Mutations in a nanobody designed against a DUF86 domain protein

The binder covered a largely hydrophobic surface on a DUF86 domain-containing protein from Methanosarcinaceae. This surface brought together the start of the N-terminal helix, a short central helix with the loop after it, and the end of the C-terminal helix. All structures and binding effects described here were predicted by computation, and none was measured.

Target sequence: MRSPLLYLSEMIDAVEAIEDFTHGMDKEDFMCDAKTKSAVVRQFEILGEAAKAIPENIKLLVPDLPWSRIAGMRNRLIHAYFIVDYNLVWDTVENELPALKTRLETLQGELNKIDSP

Starting binder, a nanobody of 125 residues: QVQLVESGGGSVQAGGSLRLSCAASGRTESINVMAWFRQAPGKERENVAVIFVASGTTYYAESVKGRFTISRDNAKNTVYLQMNSLKPEDTAVYYCAAIRIRRVGDDDLEPETYWGQGTQVTVSS

Computed backbone of the complex, before any changes:
């Protein structure tokens, strides 16, 4: 079983990758960039899978994070027959990820302060 | 071997306030996190508020943000939940939790949770 700190780091890395991929873009730029759209969706899948792997007793430490929503990210964004809701993807990047990143980094900082036995 | 004793529950009219207390005793020196949870009838237990003991960092469930405040006594392992602007939806048994997190290796954590007996909060409309 992989450790909670590794999964948390993977979540943060996925968010940072999305930020890098979309840096300097507006919505119109994003909607017209097939390569960036695919890369961002892949990172949301990684983010969701890492969130599923975090133990429940760790998730309880941050009650304002929507853990089940993050874990279900692929199903939120991808409809039947691989139809991706790119408007929702962009809305998530613009309006949800900055707060999520801050919360994940704060949690990581708190957990890293815990001494080894 | 951590014992938690909650107090301060009761009945109050909507819009009112209550303050819950939770005194921790026993082997408390390794407790990293104190928290309040609640469970309404027929619902799952949910985390309401968290405080990291060393840093004082706090987190709140969205449903209580701005109305509830978790705090800790500087001298003792006693945690409080100040509940303001109470709503009927806040009616539940409130549980104190103490969480000991042991770091095992570089990336592995082993959390252990101790629970109090719970205290009833009833908010009437």
């Amino acid at each position: 079983m992989r450790s909670p700190l590794l999964y948390l780091s993977e979540m943060i890395d996925a968010v940072e990758a999305i930020e890098d991929f979309t840096h300097g873009m507006d919505k119109e730029d994003f909607m017209c960039d097939a390569k960036t759209k695919s890369a961002v969706v892949r990172q949301f899948e990684i983010l969701g899978e890492a969130a599923k792997a975090i133990p429940e007793n760790i998730k309880l430490l941050v009650p304002d994070l929507p853990w089940s929503r993050i874990a279900g990210m692929r199903n939120r964004l991808i409809h039947a027959y691989f139809i991706v809701d790119y408007n929702l993807v962009w809305d998530t990047v613009e309006n949800e990820l900055p707060a999520l990143k801050t919360r994940l980094e704060t949690l990581q900082g708190e957990l890293n302060k815990i001494d080894s036995p | 071997q951590v014992q938690l004793v909650e107090s301060g529950g009761g009945s109050v009219q909507a819009g009112g306030s209550l303050r819950l207390s939770c005194a921790a005793s026993g082997r408390t020196e390794s407790i990293n996190v104190m928290a309040w949870f609640r469970q309404a009838p027929g619902k799952e237990r949910e985390n309401v508020a968290v405080i990291f003991v060393a840093s004082g960092t706090t987190y709140y469930a969205e449903s209580v943000k701005g109305r509830f405040t978790i705090s800790r006594d500087n001298a003792k392992n006693t945690v409080y939940l100040q509940m303001n602007s109470l709503k009927p939806e806040d009616t539940a048994v409130y549980y104190c939790a103490a969480i000991r997190i042991r770091r095992v290796g570089d990336d592995d954590l082993e959390p252990e949770t101790y629970w109090g007996q719970g205290t009833q909060v009833t908010v009437s409309s």

Residues are numbered sequentially along each chain, without an antibody numbering scheme. In the starting model, the binder's CDR3 loop contacted the target's Leu5, Leu6, Leu61, Leu111 and Ile114. CDR2 covered the target's Leu61 to Pro63 and hydrogen bonded to its Glu110. Each variant was made from the best design so far and compared with it.

The first variant changed Asp107 to Val in CDR3. The aspartate had touched the target's Leu6 and used its backbone to hydrogen bond with the target's Ser3 and Leu5. Computed binding was essentially unchanged, and the mutation was not kept. Valine contacted Ser3 and Leu6 without those bonds, while the binder's Asp108 began hydrogen bonding to Ser3, which may have offset the loss.

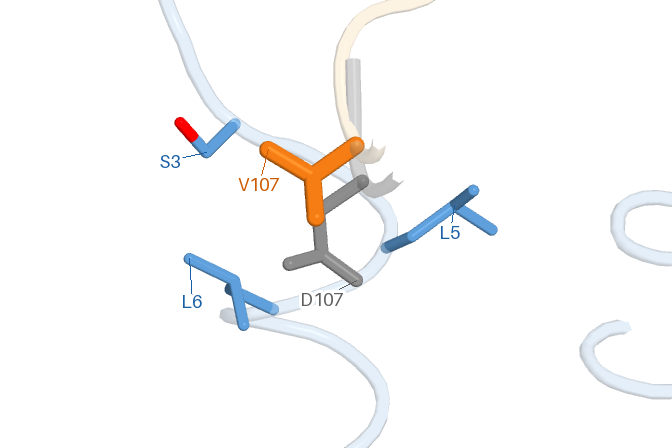
Asp107 to Val beside the target's Ser3, Leu5 and Leu6, with the old side chain in gray, the new one in orange and target residues in blue. Only one of the repeated predictions is pictured each time, with dashes for its possible hydrogen bonds; a bond that most other predictions lack is treated as absent in the text.

Asn32 to Tyr in CDR1 was then combined with Asp108 to Asn in CDR3. Asn32 had rested against the target's Ile114, and Asp108 had only grazed its Ser3 and Pro4. The variant was a poorer predicted binder. It could not be placed reliably on the target, so no new contacts were available to show which mutation was responsible.

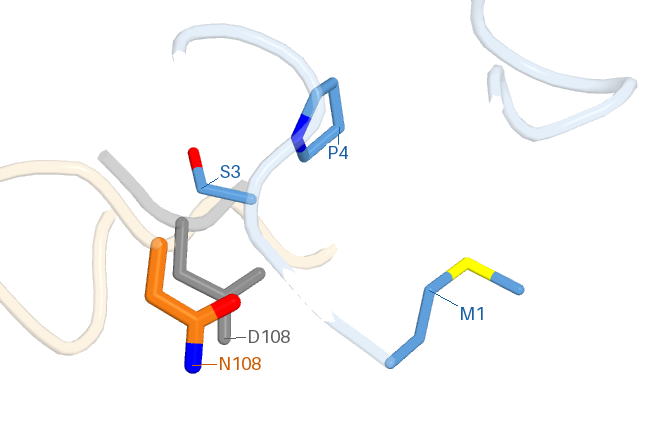
Asp108 to Asn near the target's Met1, Ser3 and Pro4.

Asp107 to Asn removed the charge from the binder residue lying along the target's Ser3, Leu5 and Leu6. This variant ranked level with the starting design, which was retained. Asparagine kept the backbone hydrogen bond to Leu5 and touched both leucines. Together with the valine result, this suggested that the position did not need a negative charge.

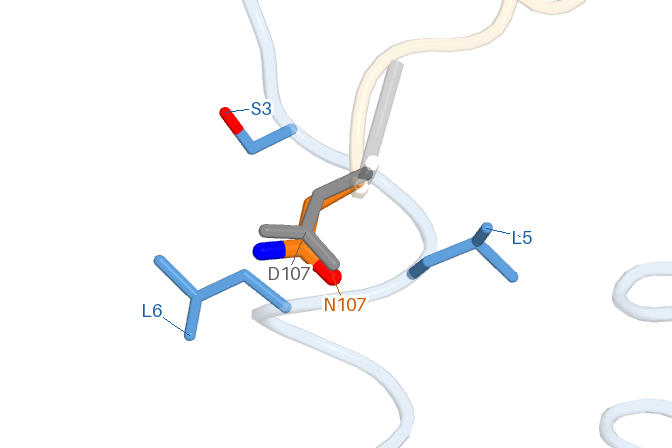
Asp107 to Asn with the target's Ser3, Leu5 and Leu6.

Another variant paired Val33 to Leu in CDR1 with Ile99 to Asn in CDR3. Both original residues met the target's Leu61, the valine only marginally. It was predicted to bind much more weakly and gave no dependable model of the complex. A polar amide is a poor partner for leucine, and a longer side chain at position 33 may have crowded the site, but the two effects were not separated.

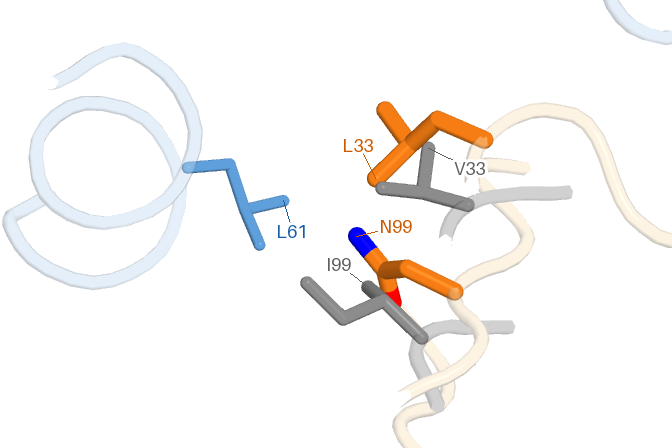
Ile99 to Asn and Val33 to Leu around the target's Leu61.

Val50 to Tyr in CDR2 was tested together with Asp107 to Val. Val50 had sat against the target's Leu61 and Pro63, and Asp107 along its N-terminal residues. Computed binding went down, and the binder's placement was uncertain. Because Asp107 to Val alone had been neutral, the tyrosine was the likelier cause, perhaps being too large for the space that valine filled.

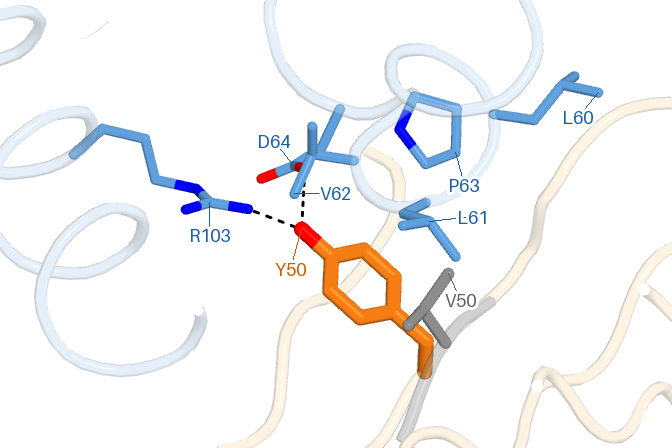
Val50 to Tyr facing the target's Leu60 to Asp64 and Arg103.

Asp108 to His altered a CDR3 residue that made only faint contact with the target's Ser3 and Pro4. The mutation was computed to be unfavorable, and no trustworthy bound arrangement emerged. Such light contacts did not explain the loss, although a bulky ring may have fitted poorly between the loop and the target's N-terminus.

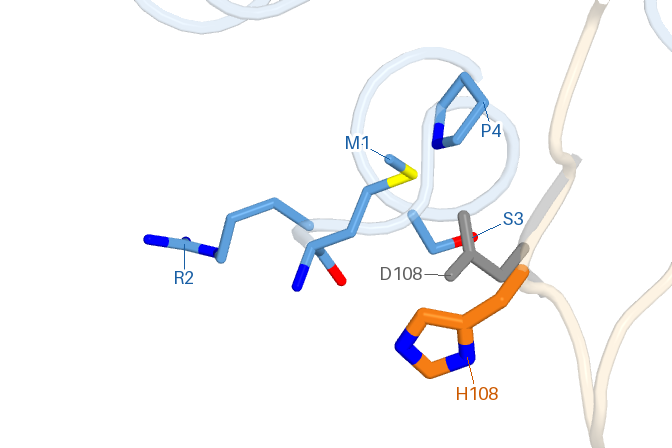
Asp108 to His beside the target's Met1, Arg2, Ser3 and Pro4.

Tyr59 to Val in CDR2 was combined with Asp107 to Tyr. Tyr59 had covered the target's Val62 and Pro63, while Asp107 had touched its Leu6 and bonded to its Ser3 and Leu5. The variant ranked better and became the best design so far. Val59 kept both of its partners. Tyr107 lay against Ser3 and Leu6 with a backbone hydrogen bond to Ser3, and the binder's Arg103 gained contact with the target's Asp115. An aromatic ring may suit Leu6 better than a carboxylate does, but neither mutation could be credited alone.

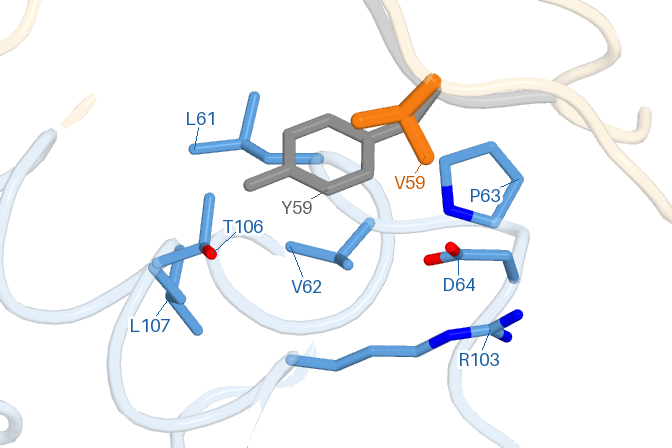
Tyr59 to Val among the target's Val62, Pro63, Thr106 and neighboring residues.

On this new background, Asn32 to Gly and Asp108 to Ala shortened two binder side chains that had contacted the target's Ile114 and Ser3, respectively. The result was a far poorer predicted binder with no well-defined position on the target. Glycine may have loosened CDR1 and given up contact with Ile114, although the alanine could also have contributed.

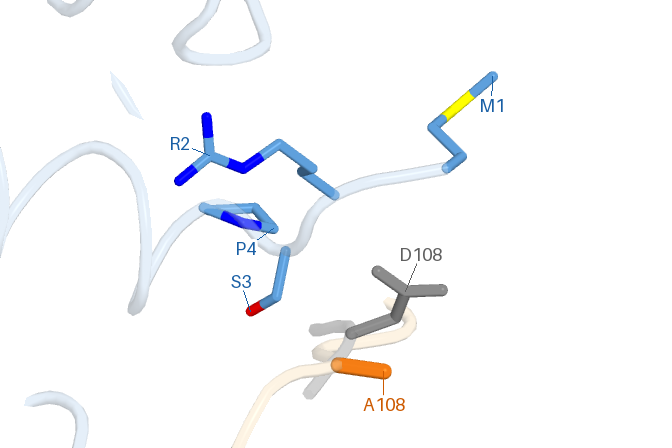
Asp108 to Ala next to the target's Met1 to Pro4.

Val59 to Met lengthened the CDR2 side chain that touched the target's Val62 and Pro63. Computed binding went up, and the methionine was carried forward. It kept both contacts and also reached the target's Thr106 on the C-terminal helix. A long, flexible, nonpolar side chain probably bridged the loop and this helix in a way that valine could not.

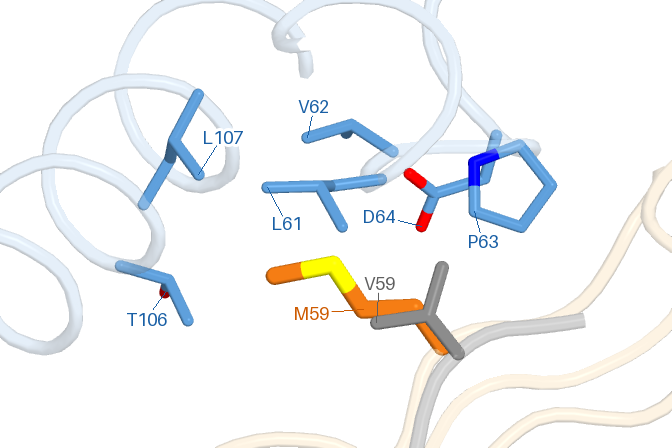
Val59 to Met with the target's Val62, Pro63, Thr106 and Leu107.

Ile101 to Gly removed a CDR3 side chain that had rested on the target's Ile114. This variant ranked far worse, and its binding mode could not be established. As a lone mutation, it pointed directly to the importance of position 101. The isoleucine likely supplied hydrophobic contact and also helped to hold the long loop in shape.

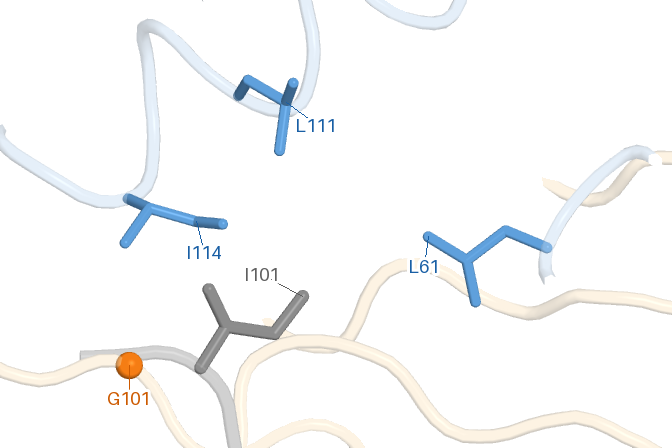
Ile101 to Gly near the target's Leu61, Leu111 and Ile114.

Met59 to Tyr, which restored the starting residue, was paired with Val104 to Ile in CDR3. Met59 had contacted the target's Val62, Pro63 and Thr106, and Val104 had brushed its terminal Pro117. The pair was predicted to bind more weakly. Tyrosine kept Val62 and Pro63 but missed Thr106, and Ile104 made no persistent contact, although the binder's Val33 and Val50 both gained contact with the target's Leu61. The loss was consistent with a benefit from reaching Thr106, without excluding an effect of Ile104.

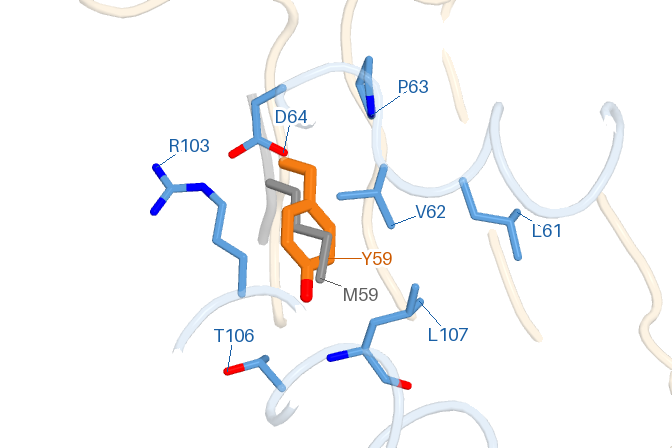
Met59 to Tyr alongside the target's Val62, Pro63, Thr106 and surrounding residues.

Ser55 to His in CDR2 was made together with Pro111 to His in CDR3. Ser55 had hydrogen bonded to the target's Glu110, and Pro111 had touched its Asn57 and Ile58. Computed binding fell. His111 kept the proline's partners and added a hydrogen bond to Asn57, whereas His55 lost the Glu110 bond and lay against the target's Lys113. The lost bond was a plausible cause, though the histidines were not tested separately.

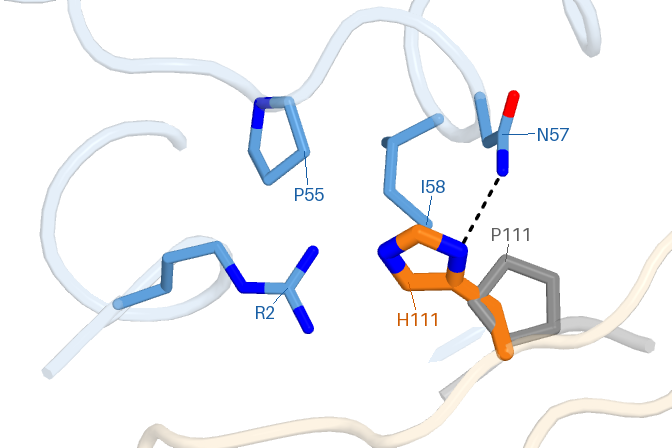
Pro111 to His with the target's Arg2, Pro55, Asn57 and Ile58.

Asn32 to Tyr was next examined alone, at a point when the asparagine only skimmed the target's Ile114. The mutation was computed to be unfavorable. Tyrosine did make fuller contact with Ile114, but the binder's Thr57 lost side-by-side contact with the target's Glu110, and its Leu109 left the target's Ile58. The binder's Arg103 also lost a hydrogen bond to the backbone of the target's Asn112. The ring appeared to gain local contact by shifting the binder elsewhere.

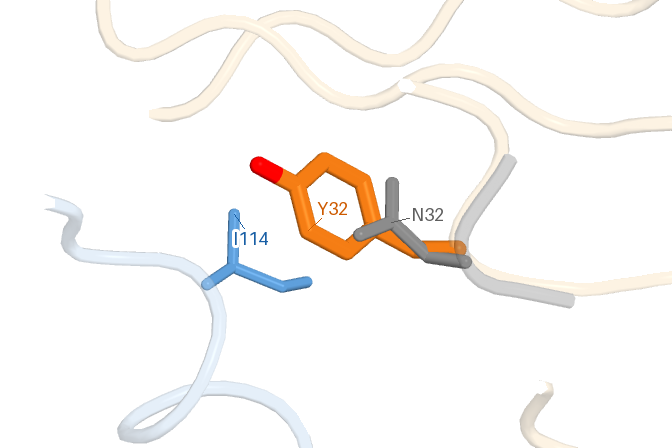
Asn32 to Tyr beside the target's Ile114.

Val50 to Trp and Ser55 to Asp were introduced together in CDR2, where Val50 had touched the target's Pro63 and Ser55 had bonded to its Glu110. The variant was predicted to bind far more weakly. Tryptophan contacted the target's Leu61, Val62 and Pro63 and hydrogen bonded to the Leu61 backbone. Asp55 formed a salt bridge with the target's Lys113 but sat near the like charge of Glu110, and the binder's Glu62 came close to the target's Asp64. Charge repulsion, displacement by the large ring, or both may have outweighed the added contacts.

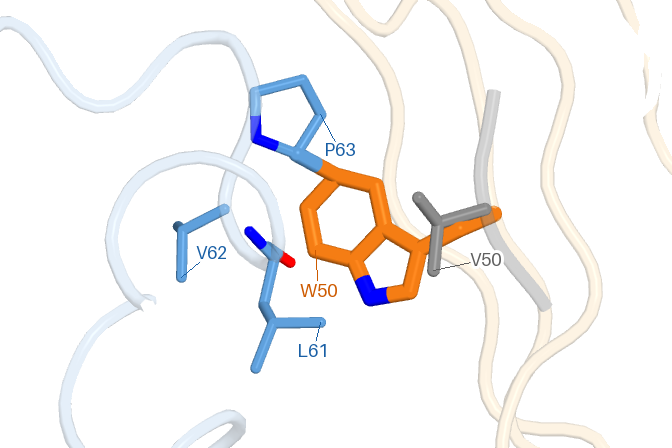
Val50 to Trp against the target's Leu61, Val62 and Pro63.

Asp108 to Gly was combined with Pro111 to Phe in CDR3. Asp108 had been in slight contact with the target's Ser3 and Pro4, and Pro111 had lain against its Asn57 and Ile58. This variant was a better predicted binder and was kept. Phenylalanine retained both partners and extended to the target's Leu61, while glycine only grazed the target's Arg2 and Pro4. The binder's Val33 and Val50 gained contact with Leu61 as Ile99 lost it, and Met59 moved off the target's Pro63. The ring may have covered Leu61 more fully, with glycine letting the loop adjust, but their shares remained unresolved.

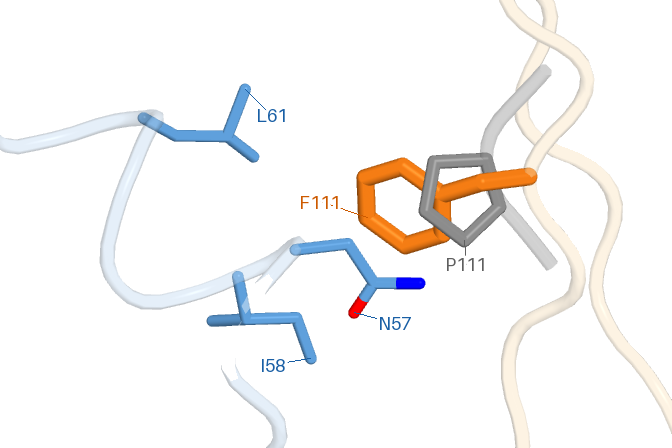
Pro111 to Phe with the target's Asn57, Ile58 and Leu61.

That variant was the best design overall. It differed from the start by Tyr59 to Met, Asp107 to Tyr, Asp108 to Gly and Pro111 to Phe. It ranked far better than the starting design, although its predicted interface was only moderately certain.

Final sequence: QVQLVESGGGSVQAGGSLRLSCAASGRTESINVMAWFRQAPGKERENVAVIFVASGTTMYAESVKGRFTISRDNAKNTVYLQMNSLKPEDTAVYYCAAIRIRRVGDYGLEFETYWGQGTQVTVSS

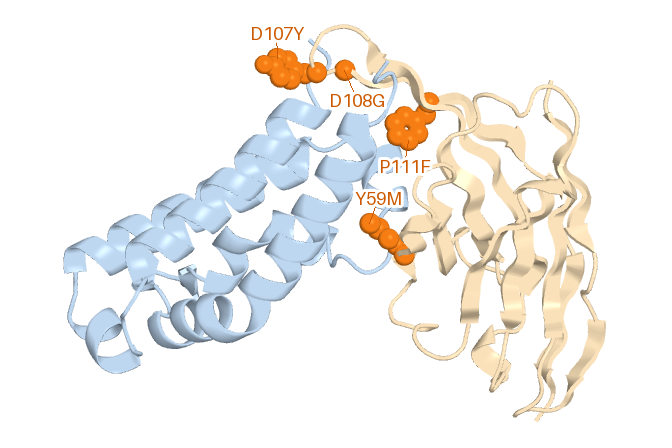
The whole final complex, with the target in pale blue, the binder in pale orange and the side chains that differ from the start as orange spheres.

The predictions favored nonpolar coverage of the target's Leu61, provided by the binder's Val33, Val50, Phe52 and Phe111. They favored a long, flexible side chain at binder position 59, reaching from the target's Val62 to Thr106, and retention of Ile101 against the target's Ile114. At the target's N-terminus, the preferred design placed Tyr107 against Leu6 and Leu109 against Pro4, Leu5 and Leu111, with a glycine between them. Small hydroxyl side chains at binder positions 55 and 57 hydrogen bonded to the target's Glu110, while the framework's Asn47 bonded to the target's Leu60 backbone and its Lys65 paired with the target's Asp64.

The predictions disfavored tyrosine at binder position 32, histidine at 108 and glycine at 101. With less certainty, because these mutations came in pairs, they also argued against large rings at 50, a polar residue at 99, glycine at 32, and replacing Ser55, particularly with an acid beside the target's Glu110.